Interviewer: The target is a fungal peptide-methionine (R)-S-oxide reductase.

Target sequence: MTSYPVQKTPQEWQAILTPEQYRILRLKGTEPPGSGVYDKHYPSKGIYRCAGCDAPLYKASHKFSSGCGWPAYYDCIPGAVERHEDRSHGMVRTEIVCARCGGHLGHVFKGEGFPTPTDERHCVNSISLRFTEDEEEAGEGKKDEEGENKA

Starting minibinder sequence: DDFYDYFFDDDDDIDRDDLYEYYNDFLEYFYIFFSRQPRFDRRLYRQAIREFRQLAILFDELLRDDNSEREFSRRYRRLRRVMRRIVRIARRLA

Here is the predicted structure of the unmutated complex.
């Protein structure tokens, strides 16, 4: 899908994103390997969110060590990420983007044999992410109203 | 070989308007290379990472608004030298 819940003009994005965030999230750039603050970041708890729109994308428990120089995740929060075929550079890859704003995250790879629960590795730019230690918004987003009934 | 010719076939000058795309293209090729080969020689990999950190510093310096044309050209040539070193390390990893 190309119609996202969060849509901003290039100027609006540039007003809230750093130049490097804009280059990666909106222009589909990539950070140099090993340069990202989350590359060797393995917290016991927390959420990695989209740096552009703050949508929760990955739990700390999804993160694993791939040795490739970018944050790696074997799974994402359900519905958080969209996939698109990427035929650039004469090959077929699967781009992953934030499902809420379309911000570029990186690519997902399959069949690599890592000892993780899935056959997938989301290879994600640290600059596309913002980590927070709380998990209140990870599963549901019911903070602004009572749960199912009472509060 | 074809990789090297693609990025270094031209002279050591670039239009400022083309700098972002050039840098992004370079990083994308190495993203493809590194993201698909997670089992490299750890020593060569660390060497490459140090060069990439230097590359990021040089790129940030190139983005500064107060670069004269001479300063920009000098910094760009330095950026290119780091890029060449990265290519050499990657050939050894392959």
């Amino acid at each position: 899908m190309t119609s996202y819940p969060v849509q901003k003009t290039p100027q609006e994005w540039q007003a809230i994103l750093t130049p490097e965030q804009y280059r990666i999230l909106r222009l589909k750039g990539t950070e140099p390997p090993g340069s990202g603050v989350y590359d060797k970041h393995y917290p016991s708890k927390g959420i990695y969110r989209c740096a552009g729109c703050d949508a929760p994308l990955y739990k700390a428990s999804h993160k694993f060590s791939s040795g490739c120089g970018w944050p790696a995740y074997y799974d994402c929060i359900p519905g958080a990420v969209e996939r698109h075929e990427d035929r650039s550079h004469g090959m077929v890859r699967t781009e992953i983007v934030c499902a809420r704003c379309g911000g570029h995250l990186g690519h997902v790879f399959k069949g690599e044999g890592f000892p993780t629960p899935t056959d997938e590795r989301h290879c994600v730019n640290s600059i596309s992410l913002r980590f927070t230690e709380d998990e209140e918004e990870a599963g549901e987003g019911k903070k602004d109203e009572e749960g199912e009934n009472k509060a | 070989d074809d990789f090297y010719d693609y990025f270094f076939d031209d002279d050591d000058d670039i239009d400022r308007d083309d700098l972002y795309e050039y840098y992004n293209d370079f990083l994308e090729y190495f993203y493809i290379f590194f993201s698909r080969q997670p089992r490299f020689d750890r020593r060569l990999y660390r060497q490459a990472i140090r060069e990439f950190r230097q590359l990021a510093i040089l790129f940030d310096e190139l983005l500064r608004d107060d670069n004269s044309e001479r300063e920009f050209s000098r910094r760009y040539r330095r950026l290119r030298r780091v890029m060449r070193r990265i290519v050499r390390i990657a050939r050894r990893l392959a």

Designer: All structures and mutation effects discussed here are computed predictions rather than measurements.

Interviewer: The first step is R36A, in the binder's helix 2. What happens?

Designer: R36 only grazes target E112 and R121. Alanine is predicted to be tolerated, and the parent sequence stays as it is. A36 makes no lasting contact, so the arginine seems to contribute little.

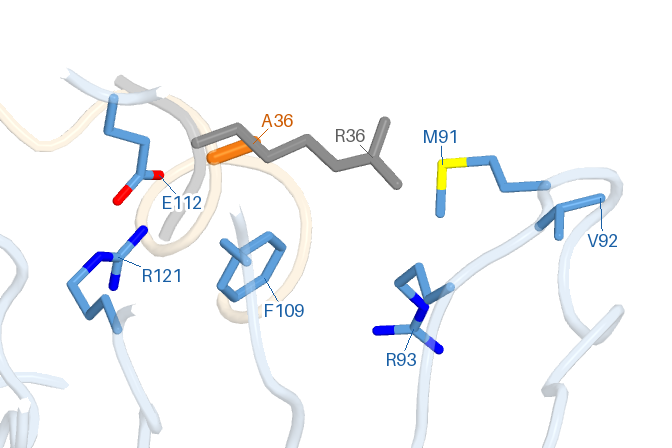
R36A, with the old side chain gray, the new one orange, and target residues, including E112 and R121, blue. The close-ups each come from a single predicted structure, whose polar contacts are dashed; the description keeps to bonds found in a majority of the models.

Interviewer: What about R36S/I49R?

Designer: This also replaces I49 in helix 3, which rests against target P33 and G34. The pair is predicted to bind worse and is dropped. No reliable pose emerges. A charged side chain may suit that proline and glycine patch poorly, but neither mutation is tested alone.

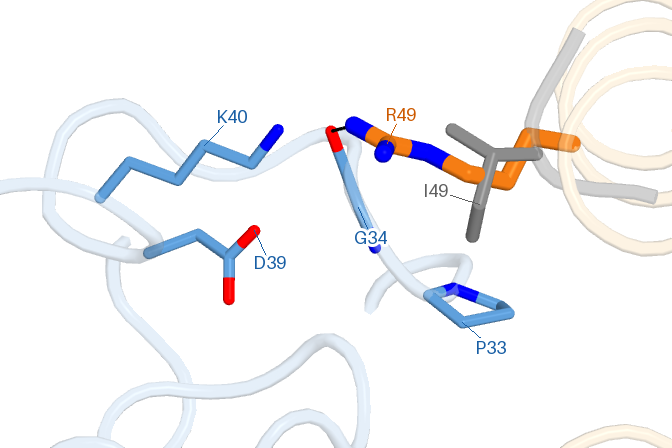
I49R beside target P33, G34, D39 and K40.

Interviewer: And L27F/S35Y, both in helix 2?

Designer: Binder L27 lies against target T30 and P32, while S35 touches target F109 and makes a backbone hydrogen bond to R121. This variant is predicted to bind far more weakly and is set aside. Its placement is uncertain. Either new ring might crowd the interface.

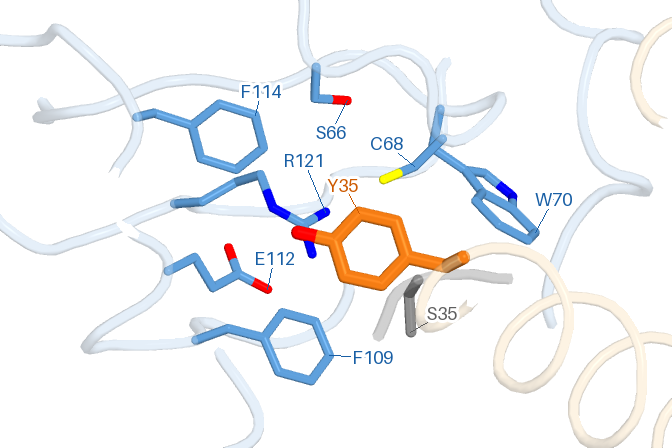
S35Y, laid onto the earlier design's pose, near target W70, F109 and R121.

Interviewer: How does S35N fare?

Designer: It replaces the same serine beside target F109 and R121, and is predicted to bind far more tightly, becoming the parent sequence. N35 keeps the F109 contact and hydrogen-bonds to R121, while binder E28 gains a hydrogen bond to target T30. The amide probably reaches the arginine well without adding much bulk.

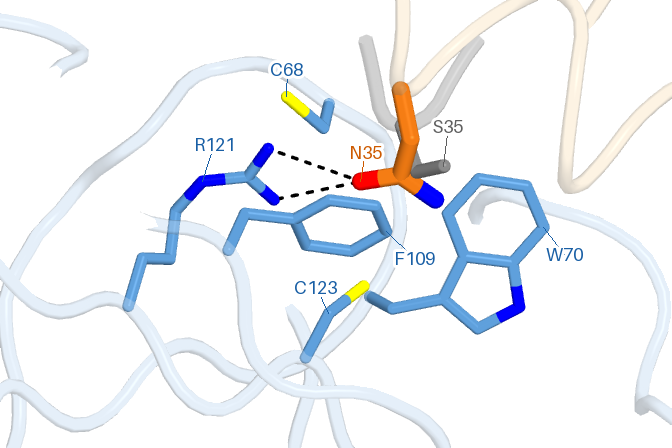
S35N among target W70, F109 and R121.

Interviewer: What does E28D/P38R do?

Designer: E28, in helix 2, has that bond to target T30, touches H89 and forms a salt bridge with R93. P38, in a loop, sits against target C68. The combination is computed to be favorable, and both mutations join the parent sequence. D28 retains the salt bridge and hydrogen-bonds to H89 instead of T30. R38 lies along target E112 and F114 and bonds to the E112 backbone. Either set of contacts could explain the gain.

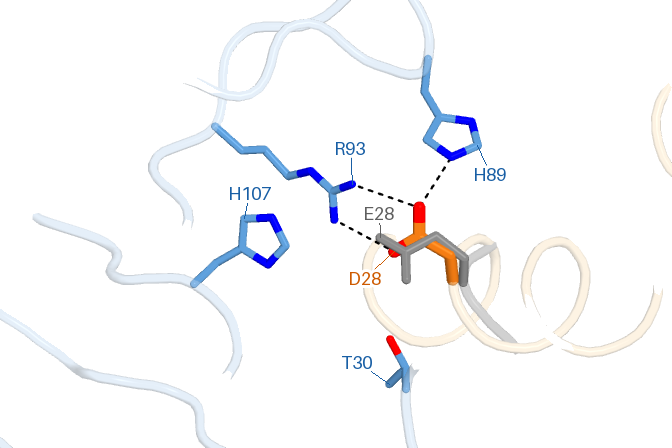
E28D with target T30, H89, R93 and H107.

Interviewer: What about R80K, in helix 4?

Designer: R80 has no persistent contact with the target. Predicted binding is essentially unchanged, so the parent sequence stands. Lysine makes no contact either, and preserves the charge.

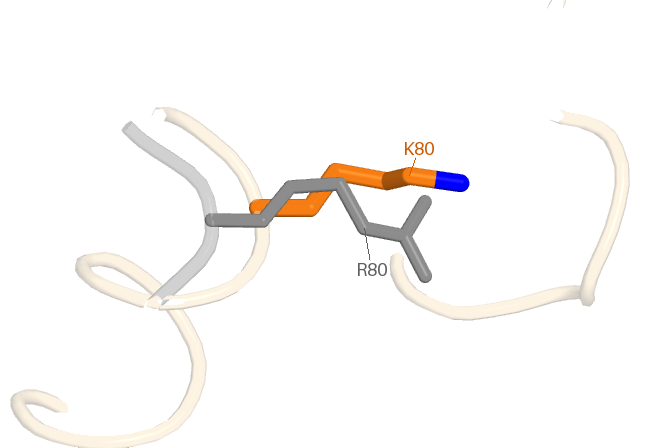
R80K, with no target residue close enough to draw.

Interviewer: And Y29L/I49V?

Designer: Y29, in helix 2, has no steady partner, and I49 covers target P33 and G34. The pair is predicted to be tolerated but is not kept. L29 reaches target H89, while V49 retains only G34. A small gain may offset a small loss, or both may be neutral.

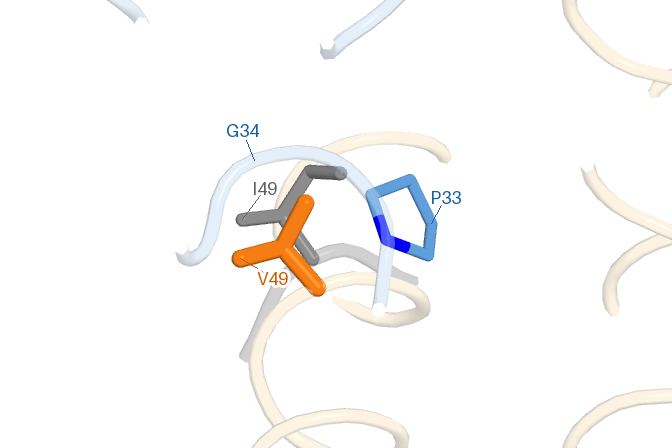
I49V next to target P33 and G34.

Interviewer: What comes of F30V/R38Y?

Designer: F30, in helix 2, brushes target W70, and R38 engages target E112 and F114. This step is predicted to be very damaging and is discarded. Y38 touches both partners but lacks the backbone hydrogen bond. V30 has no stable contact, and binder F34 loses target P33. The missing bond, reduced support from the phenylalanine, or both could be responsible.

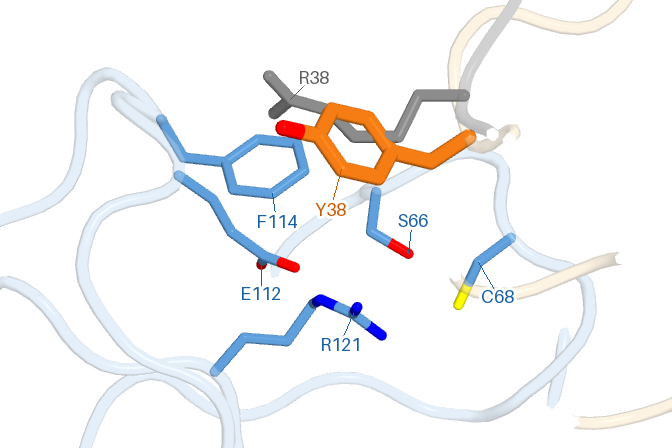
R38Y near target C68, E112 and F114.

Interviewer: How about A56L, in helix 3?

Designer: A56 just reaches target P32. With leucine the design is predicted to bind more weakly, so alanine stays. L56 grazes target E20, while binder R38 loses its packing against target E112 and binder D28 gains some against target H89. These shifts don't clearly explain the decline.

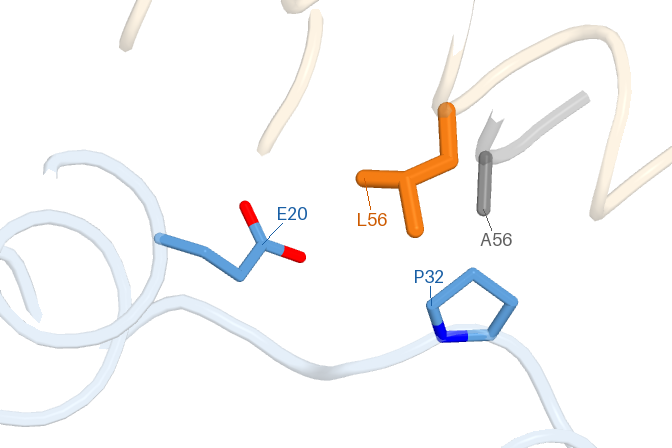
A56L with target E20 and P32.

Interviewer: Does the loop mutation D9Y change anything?

Designer: D9 makes no sustained target contact. The mutation is computed to be neutral and is not adopted. Y9 finds no partner either. Binder R38 again loses its packing against target E112, which suggests that this loss alone costs little.

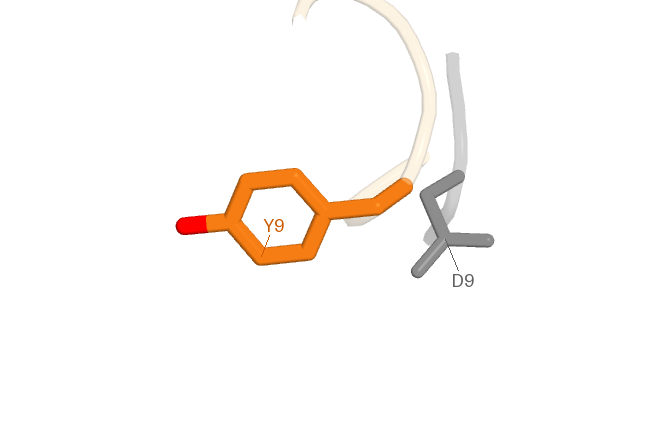
D9Y, with no target residue within drawing range.

Interviewer: What about Y45F, in helix 3?

Designer: Y45 hydrogen-bonds to the backbone of target G69. Removing its hydroxyl is predicted to be tolerated, though the parent sequence keeps tyrosine. F45 only skims target G67, C68 and G69, so that bond appears dispensable.

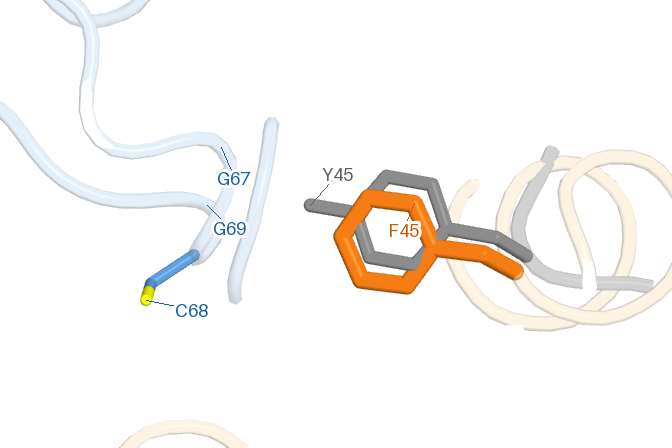
Y45F alongside target G67, C68 and G69.

Interviewer: And F52G, in the same helix?

Designer: F52 lies over target P32 and P33. The glycine variant is predicted to bind far worse and is rejected. G52 retains just a faint contact with P32. Aromatic rings pack well against prolines, so losing that surface probably matters, and glycine may also loosen the helix.

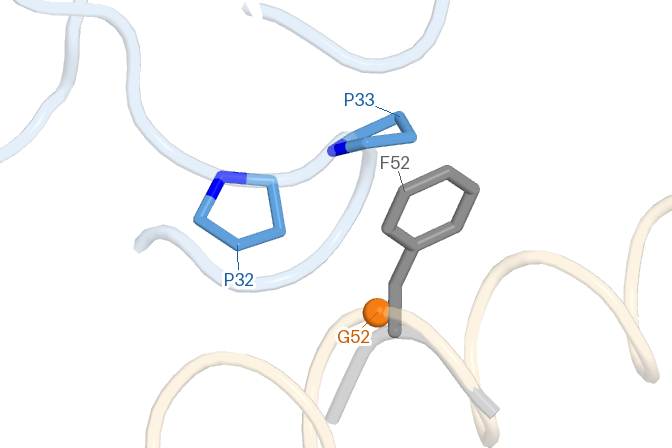
F52G opposite target P32 and P33.

Interviewer: What happens with N24V, in helix 2?

Designer: N24 both touches and hydrogen-bonds to target R23. Valine is computed to be strongly unfavorable, so asparagine remains. V24 holds no contact, and neighboring binder Y23 loses R23 too. Valine's side chain cannot accept a hydrogen bond, and that bond may be what positions the arginine against the helix.

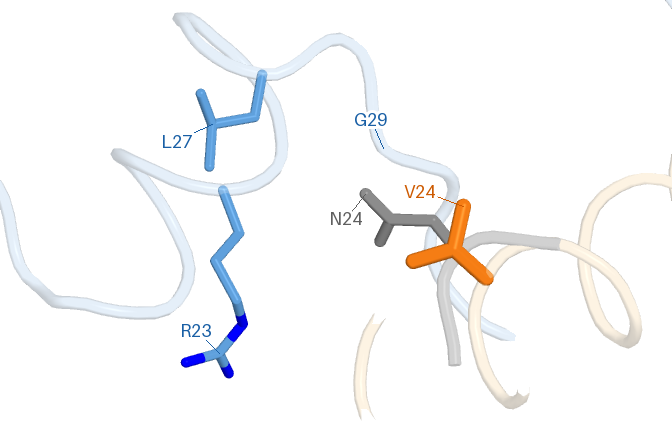
N24V near target R23, L27 and G29.

Interviewer: How does F52L compare with the parent sequence?

Designer: It again replaces the ring over target P32 and P33. The design is predicted to bind much more weakly, and F52 stays. Leucine packs against P33 alone, and binder I49 loses target G34. Hydrophobicity seems insufficient here, and the site likely needs a broad, flat side chain spanning both prolines.

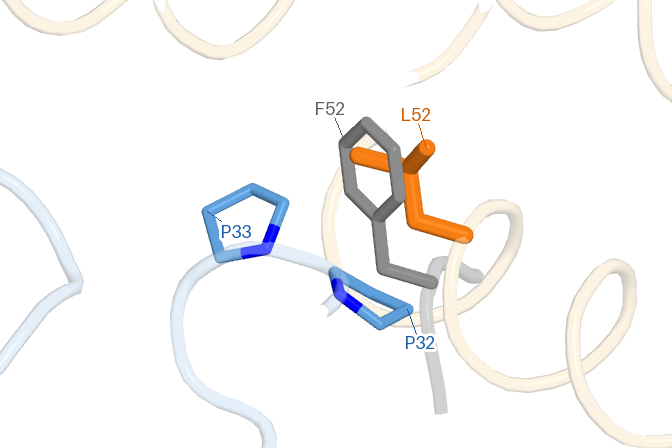
F52L facing target P32 and P33.

Interviewer: What about F59Y/L63V, further along helix 3?

Designer: F59 leans on target R23, and L63 lightly touches target P19. Together the mutations are predicted to be tolerated, without being carried forward. Y59 only brushes target E20 and R23, and V63 has no regular contact. Close packing here appears to matter little.

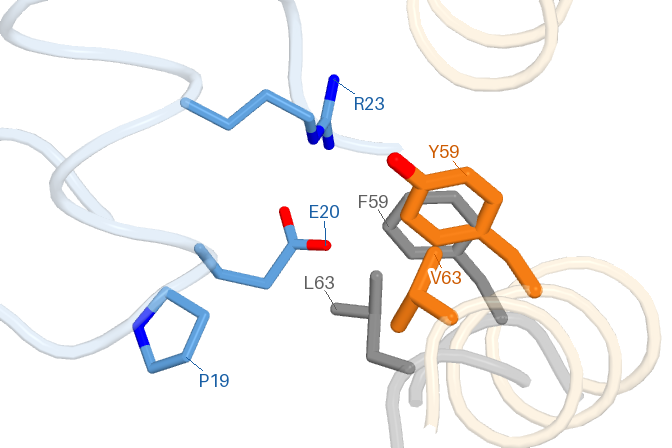
F59Y/L63V with target P19, E20 and R23.

Interviewer: And Y31V/N35F, in helix 2?

Designer: Y31 nestles among target T30, W70, H107 and C123, hydrogen-bonding to the backbones of the latter two. N35 touches target F109 and bonds to R121. The pair is predicted to be severely damaging and is not retained. There is no dependable pose to inspect. Both new side chains lack hydrogen-bonding groups, and valine may leave a cavity while phenylalanine crowds its site, but their effects cannot be separated.

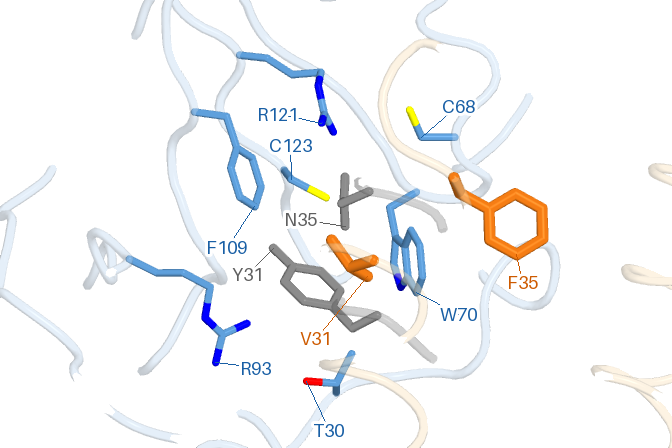
Y31V/N35F amid target T30, W70, F109, R121 and C123.

Interviewer: Which design is best overall?

Designer: The one carrying E28D/S35N/P38R, which has a confidently modelled interface and is predicted to bind far better than the start.

Its sequence is: DDFYDYFFDDDDDIDRDDLYEYYNDFLDYFYIFFNRQRRFDRRLYRQAIREFRQLAILFDELLRDDNSEREFSRRYRRLRRVMRRIVRIARRLA

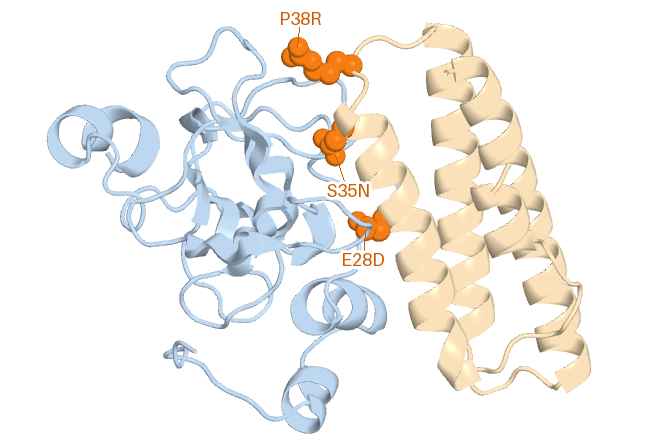
The final complex, with the target pale blue, the binder pale orange, and the E28D/S35N/P38R side chains as orange spheres.

Interviewer: So what does this target want from a binder?

Designer: The predictions favor aromatic packing combined with well-placed polar groups on helices 2 and 3. The clearest evidence supports asparagines at binder positions 24 and 35, bonding to target R23 and R121 respectively, and a phenylalanine at 52 across target P32 and P33.

Paired mutations lend less direct support to binder Y31 beside target W70 and H107, and to aliphatic side chains at binder 27 and 49 near the prolines. The same goes for an acid at binder 28 facing target R93, and an arginine at binder 38 reaching the target E112 backbone.

Binder positions 9, 29, 36, 45, 59, 63 and 80 show some latitude. The predictions argue against removing the ring at 52, replacing the amide at 24 with valine, or enlarging 56 to leucine. Aromatics at 27, 35 or 38, valine at 30 or 31, and arginine at 49 also warrant caution, though each appears only alongside another mutation.